Student: The target is the YdhG-like domain-containing protein from Arachidicoccus ginsenosidivorans: MNPSIAFYFEKQSPWQKHVNLLRKIVLSTGLEETLKWGHPCYTEKGRNIVLIHDFKNYCALLFFKGALLEDKEGLLIRQSDQVQAARQMRFTELKTIKNNQAAIKAFIYEAIAVEQSGLTVPKKKTEEYPVPEVLKAVFKKEPKLHQAFKALTPGRQRGYLLYFAAPKQEKTIISRIEKYKPHILAGKGLNDL

The starting minibinder is: DDDDDDDDEEEEKELRNHVELMFMLAVEDFGFDSEDSKVEYEGNYVKLTVNGSVVIVIKFDFDDDDFDDSLEKLIDKFYSAFE

Predicted structure:
Amino acid sequence: MNPSIAFYFEKQSPWQKHVNLLRKIVLSTGLEETLKWGHPCYTEKGRNIVLIHDFKNYCALLFFKGALLEDKEGLLIRQSDQVQAARQMRFTELKTIKNNQAAIKAFIYEAIAVEQSGLTVPKKKTEEYPVPEVLKAVFKKEPKLHQAFKALTPGRQRGYLLYFAAPKQEKTIISRIEKYKPHILAGKGLNDL
Amino acid sequence: DDDDDDDDEEEEKELRNHVELMFMLAVEDFGFDSEDSKVEYEGNYVKLTVNGSVVIVIKFDFDDDDFDDSLEKLIDKFYSAFE
Repeated sequence: MNPSIAFYFEKQSPWQKHVNLLRKIVLSTGLEETLKWGHPCYTEKGRNIVLIHDFKNYCALLFFKGALLEDKEGLLIRQSDQVQAARQMRFTELKTIKNNQAAIKAFIYEAIAVEQSGLTVPKKKTEEYPVPEVLKAVFKKEPKLHQAFKALTPGRQRGYLLYFAAPKQEKTIISRIEKYKPHILAGKGLNDL
Repeated sequence: DDDDDDDDEEEEKELRNHVELMFMLAVEDFGFDSEDSKVEYEGNYVKLTVNGSVVIVIKFDFDDDDFDDSLEKLIDKFYSAFE
């Protein structure tokens, strides 16, 4: 038992017995226990597999790539309709955890196999992100800027697109684009000096 | 800086941990590295930074009785900022 995480399992909570039982089940699979984002997080060779968290109305196991797990019985839940990769197995009664130990372990072993295989959840690609009309007009007028933008890594391209698309006011979008033209031309992302 | 530093800070840390996890999940869904992202708090405002740029600043009431609903609303606002 990792002593740096004991506070999570000792805190007063309606879920204290539940999360302690979940801890036992997860540790029995051989995963390494660590603390991430203030939560018990279980890893295999440094890769996040499953996390314990609790809410006002339930406690849960979060499977970071739950979308890739076979779930014929519908035990895995999206936290909201927008969530792509992560899935929760939710609990309110201790008896349900006891009765589902085999299913919990099966999901964990499958999640480990998913990580070992290198499978990933499809993410929105850069070309799927909205390009503001103002930015389209700038790229049309300044083809060297457009080429420099296309030469950026996909992550940097997505970062700029999100930053430029976030404002509601067109004048703010224009101001952001003008500010970062030199960075784009230099092959830099938003964070680079 | 009239701040109540008693047991309220422990409860706020717990709430912030939930917010940080949920935003990390959303950031990863849009193909960003969570290591290039951070969540910061200024009073009742939550500020999300991706690649060193502020993406969204919203008011989050840590005293809200409907914690689960408040978190879901924050997640939905975050996803909407990327759409």

Tutor: All structures and outcomes here are computed, with each edit judged from a predicted interface rather than a measurement.

Student: What does Ser53Glu do? The binder's strand residue Ser53 rests against target Leu190.

Tutor: It is predicted to improve binding and becomes the running best. Glu53 meets target Tyr163 instead, probably thanks to its longer reach.

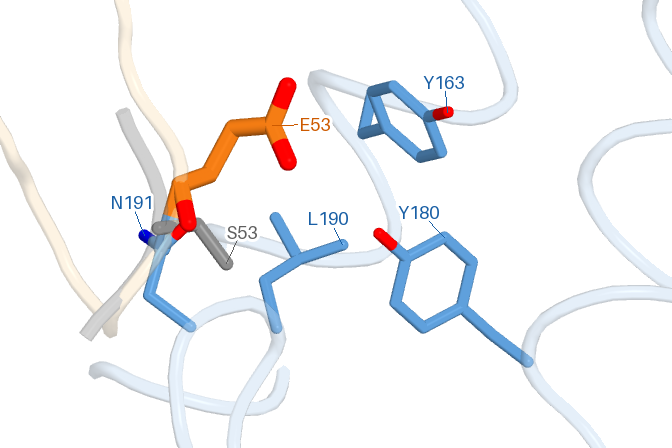
Ser53Glu near target Tyr163, Leu190 and Asn191, with the old side chain gray, the new one orange and target residues blue. Only one of the repeated predictions is pictured each time, with dashes for its possible hydrogen bonds; the text goes by what most predictions agree on, which may be fewer bonds.

Student: And Asp29Glu with Asp36Gln? In the first helix, Asp29 hydrogen-bonds to the backbone of target Gln84, Ala85 and Lys124. Loop residue Asp36 grazes target Arg156.

Tutor: The pair is predicted to impair binding severely. Glu29 keeps the Gln84 and Ala85 bonds but loses Lys124, while Gln36 has no lasting partner. Either the added length or the lost charge could be responsible.

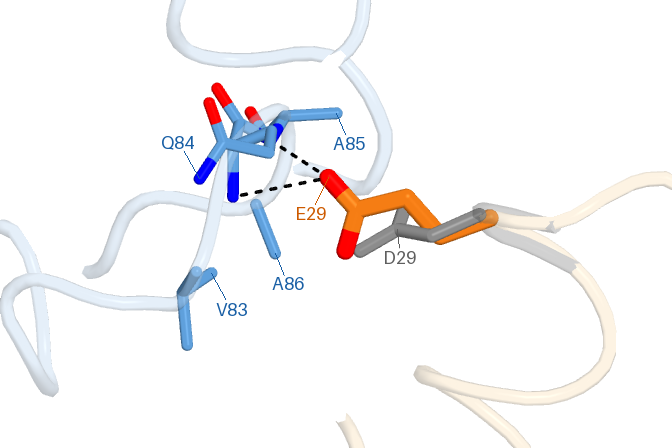
Asp29Glu beside target Gln84 and Ala85, with the old binder overlaid on the new pose.

Student: What about Leu21Lys? This first-helix leucine nestles among target Trp37, His39, Leu51 and Leu62.

Tutor: Predicted binding suffers badly, and no reliable arrangement emerges. Burying a charge in that largely hydrophobic pocket is probably costly.

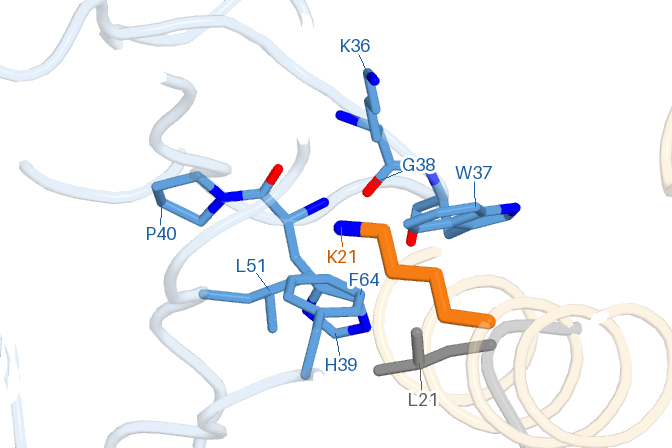
Leu21Lys near target Trp37, His39 and Leu51, with the variant overlaid on the earlier pose.

Student: Ile56 sits on a binder strand, without lasting target contact. How does Ile56Phe fare?

Tutor: Predicted binding is essentially unchanged, so Ile56 stays. The phenylalanine doesn't engage the target either, which probably explains it.

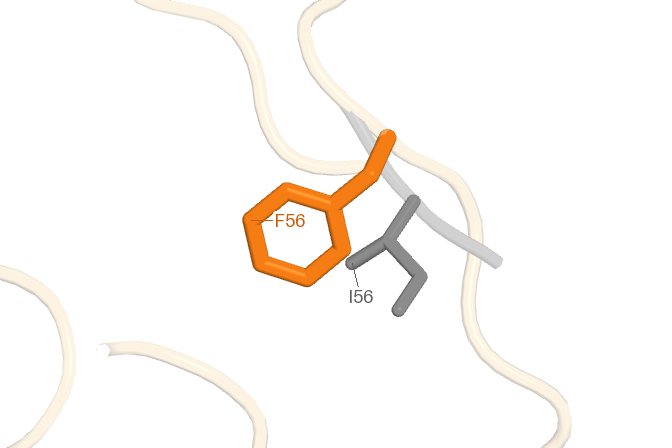
Ile56Phe, with no target residue close enough to draw.

Student: Suppose Leu21Phe changes the pocket leucine while Glu53Ser replaces the residue touching target Tyr163?

Tutor: That candidate is predicted to impair binding. Phe21 keeps the pocket contacts and adds target His53 and Phe64, but binder Leu25 loses Phe64, and Ser53 has no regular partner. Undoing the earlier gain could account for this, so the ring isn't necessarily at fault.

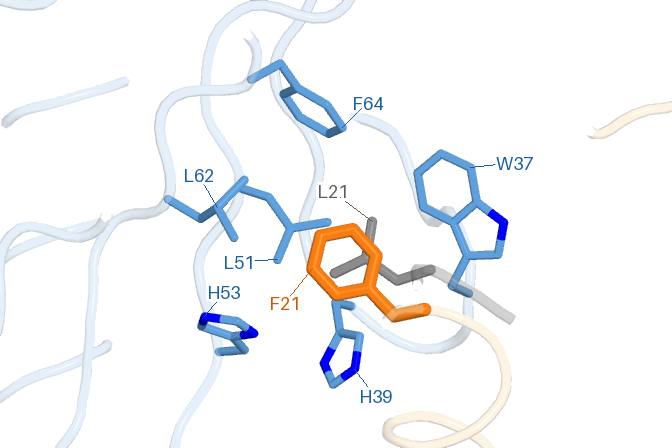
Leu21Phe among target Trp37, His39, Leu51, His53, Leu62 and Phe64.

Student: How about Leu21Thr with Ile75Leu? Leu21 occupies the pocket, and second-helix Ile75 lies against target Gln79 and Ser80.

Tutor: Together they are predicted to impair binding greatly. The binder repositions, Thr21 hydrogen-bonds to target His39 and the Trp37 backbone but misses Leu62, and Leu75 loses Ser80. Polar bonds may not repay lost hydrophobic contact, though either edit could be the cause.

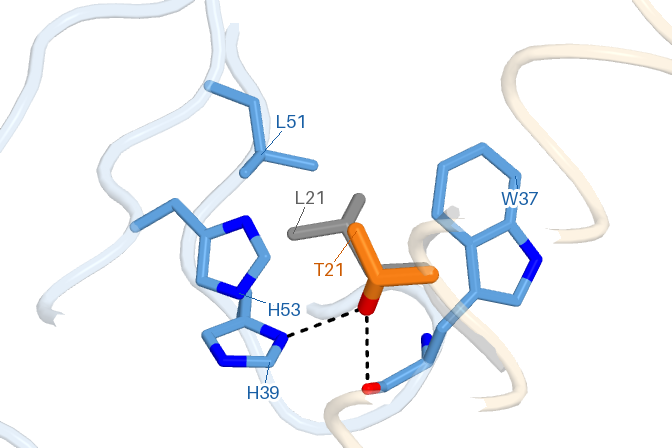
Leu21Thr near target Trp37, His39 and Leu51, with the old binder overlaid on the new pose.

Student: First-helix Met22 leans on target Gln79. What happens with Met22Gln?

Tutor: The prediction hardly moves, and the edit isn't kept. Gln22 hydrogen-bonds to Gln79, apparently an even trade for methionine's nonpolar contact.

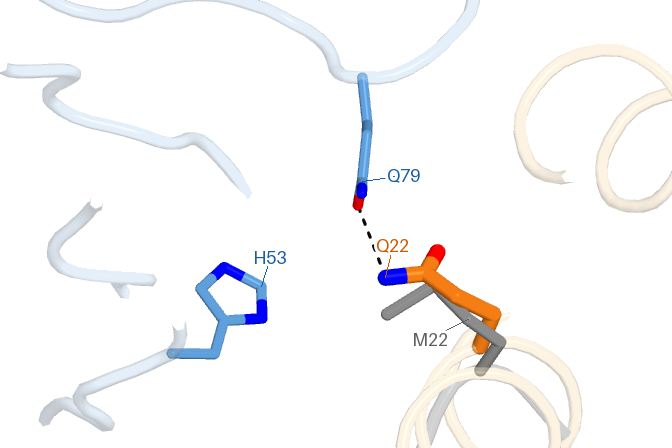
Met22Gln near target His53 and Gln79.

Student: And Gly31Ile? This loop glycine makes a backbone hydrogen bond to target Arg158.

Tutor: A large loss of binding is predicted. The backbone bonds to target Tyr129 instead, the binder settles differently, and its Phe30 leaves target Lys124. The loop may need a bend that glycine allows and branched isoleucine resists.

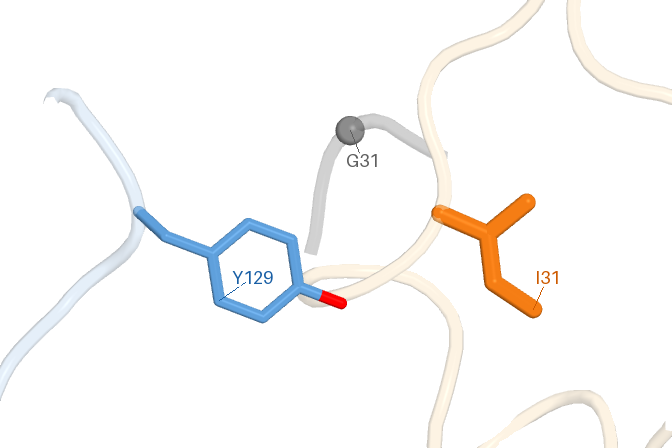
Gly31Ile beside target Tyr129, with the old binder overlaid on the new pose.

Student: In the second helix, Tyr79 touches target Gln82, Val83 and Lys124. What does Tyr79Trp do?

Tutor: It is predicted to impair binding sharply. Trp79 gains a hydrogen bond to the Gln82 backbone but loses Lys124, and binder Glu72 and Ile75 leave target Ser80. The larger ring may push the helix out of place.

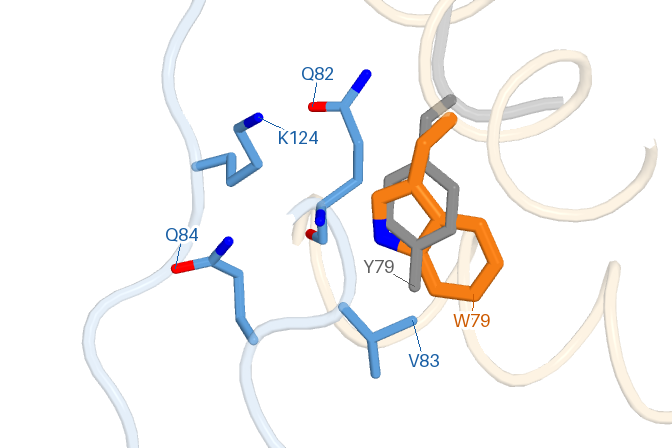
Tyr79Trp near target Gln82, Val83 and Lys124, with the old binder overlaid on the new pose.

Student: What if Tyr79Phe changes that same ring, alongside Asp68Glu? Second-helix Asp68 touches target Phe55 and hydrogen-bonds to the Lys56 backbone and to Asn57.

Tutor: Predicted binding falls steeply, with no dependable placement for the binder. Both edits look conservative, but the longer acid may overshoot its partners, or the missing hydroxyl may matter. Their effects can't be separated.

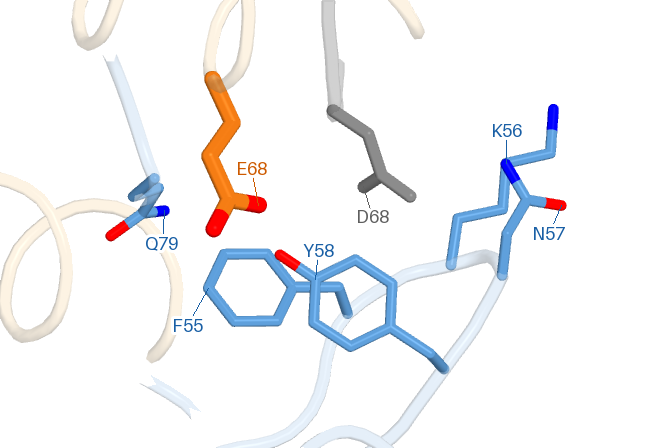
Asp68Glu near target Phe55, Lys56 and Asn57, with the variant overlaid on the earlier pose.

Student: What about Met24Ile, where the first helix meets target Trp37?

Tutor: It makes little predicted difference, so Met24 remains. Isoleucine also touches Trp37, suggesting that either hydrophobic side chain serves.

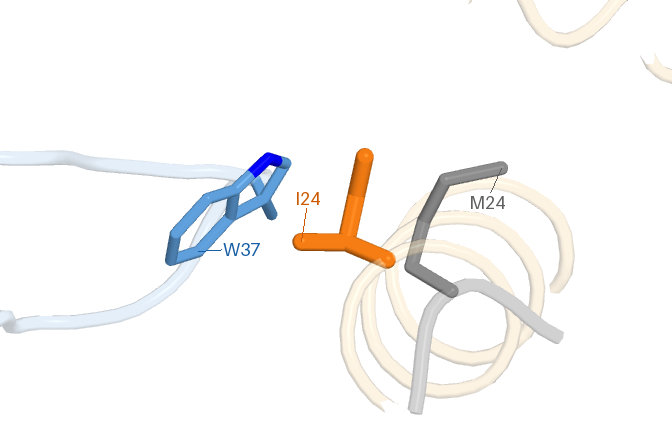
Met24Ile beside target Trp37.

Student: And Leu21Ala with Thr49Gln? Leu21 sits in the pocket, while strand residue Thr49 has no regular target partner.

Tutor: This candidate is predicted to impair binding heavily. Ala21 retains target Trp37 and His39 but loses Leu51 and Leu62, and the binder moves. Gln49 stays clear of the target, so an underfilled pocket is the likelier cause, though unproven.

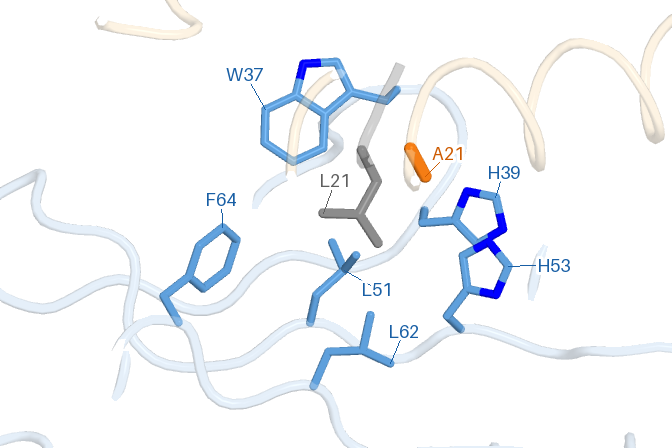
Leu21Ala near target Trp37, His39, Leu51 and Leu62.

Student: How does Leu21Tyr at the pocket fare with Gly52Leu? Loop residue Gly52 just brushes target Leu190 and Asn191.

Tutor: Predicted binding is much weaker, and no trustworthy complex forms. Tyrosine might bury its hydroxyl unfavorably, or leucine might strain the loop.

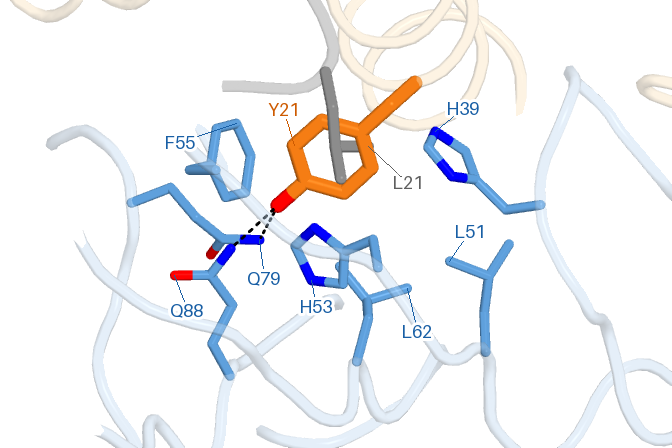
Leu21Tyr near target His39, Leu51, His53 and Leu62.

Student: What about Met22Asp with Ser34Glu? Met22 contacts target Gln79, and loop residue Ser34 has no lasting partner.

Tutor: The pair is predicted to improve binding, and both edits join the running best. Asp22 only skims Gln79, and Glu34 skims target Trp37, which explains little. Binder Glu28 gains a salt bridge to target Lys123, and added negative charge may suit this lysine-rich target, but neither edit can be credited alone.

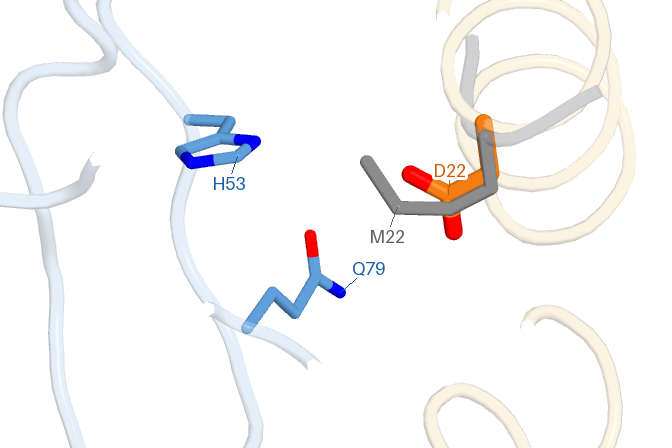
Met22Asp near target His53 and Gln79.

Student: And Asp68Ala? Asp68 now touches target Phe55 and Lys56, and still hydrogen-bonds to the Lys56 backbone and Asn57.

Tutor: It is predicted to impair binding, so Asp68 stays. Alanine only rests against Lys56, and binder Leu71 loses target Phe55. The aspartate's hydrogen bonds probably anchor this end of the helix.

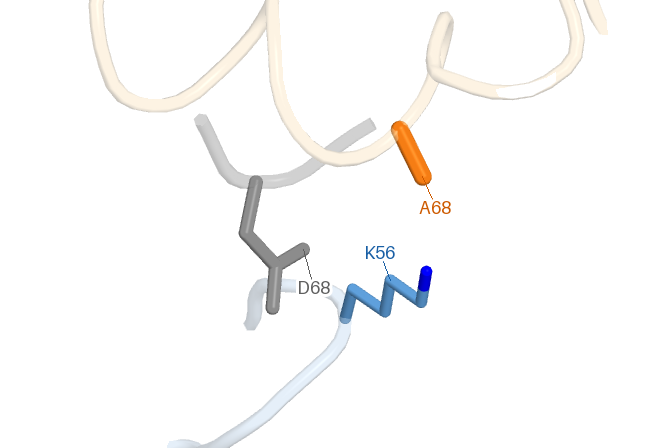
Asp68Ala beside target Lys56, with the old binder overlaid on the new pose.

Student: Which design is best overall?

Tutor: The one carrying Met22Asp, Ser34Glu and Ser53Glu, which has a confident modelled interface and is predicted to bind better than the start: DDDDDDDDEEEEKELRNHVELDFMLAVEDFGFDEEDSKVEYEGNYVKLTVNGEVVIVIKFDFDDDDFDDSLEKLIDKFYSAFE

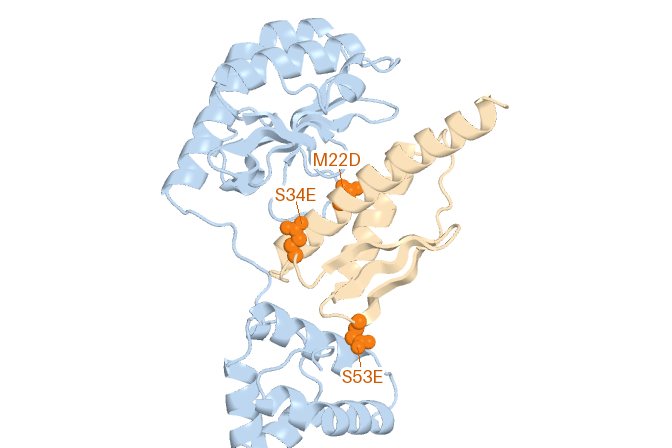
The final complex, with the target pale blue, the binder pale orange and side chains that differ from the start as orange spheres.

Student: So what does this target want from a binder?

Tutor: The predictions favor leucine at binder position 21, in the pocket of target Trp37, His39, Leu51 and Leu62, flanked by hydrophobic residues at 24 and 25. Every candidate replacing it fares worse, although only lysine appears without another edit.

They also favor binder Gly31 for its backbone bond to target Arg158, Asp68 for hydrogen bonds to target Lys56 and Asn57, Tyr79 against target Gln82 and Val83, and Glu53 reaching target Tyr163. Less certainly, they favor keeping binder Asp29 and Asp36 and placing acids together at 22 and 34. Positions 22, 24 and 56 tolerate the swaps seen here.

What they disfavor is a positive charge in the pocket, a branched side chain at 31, a larger ring at 79, and losing the hydrogen bonds at 68.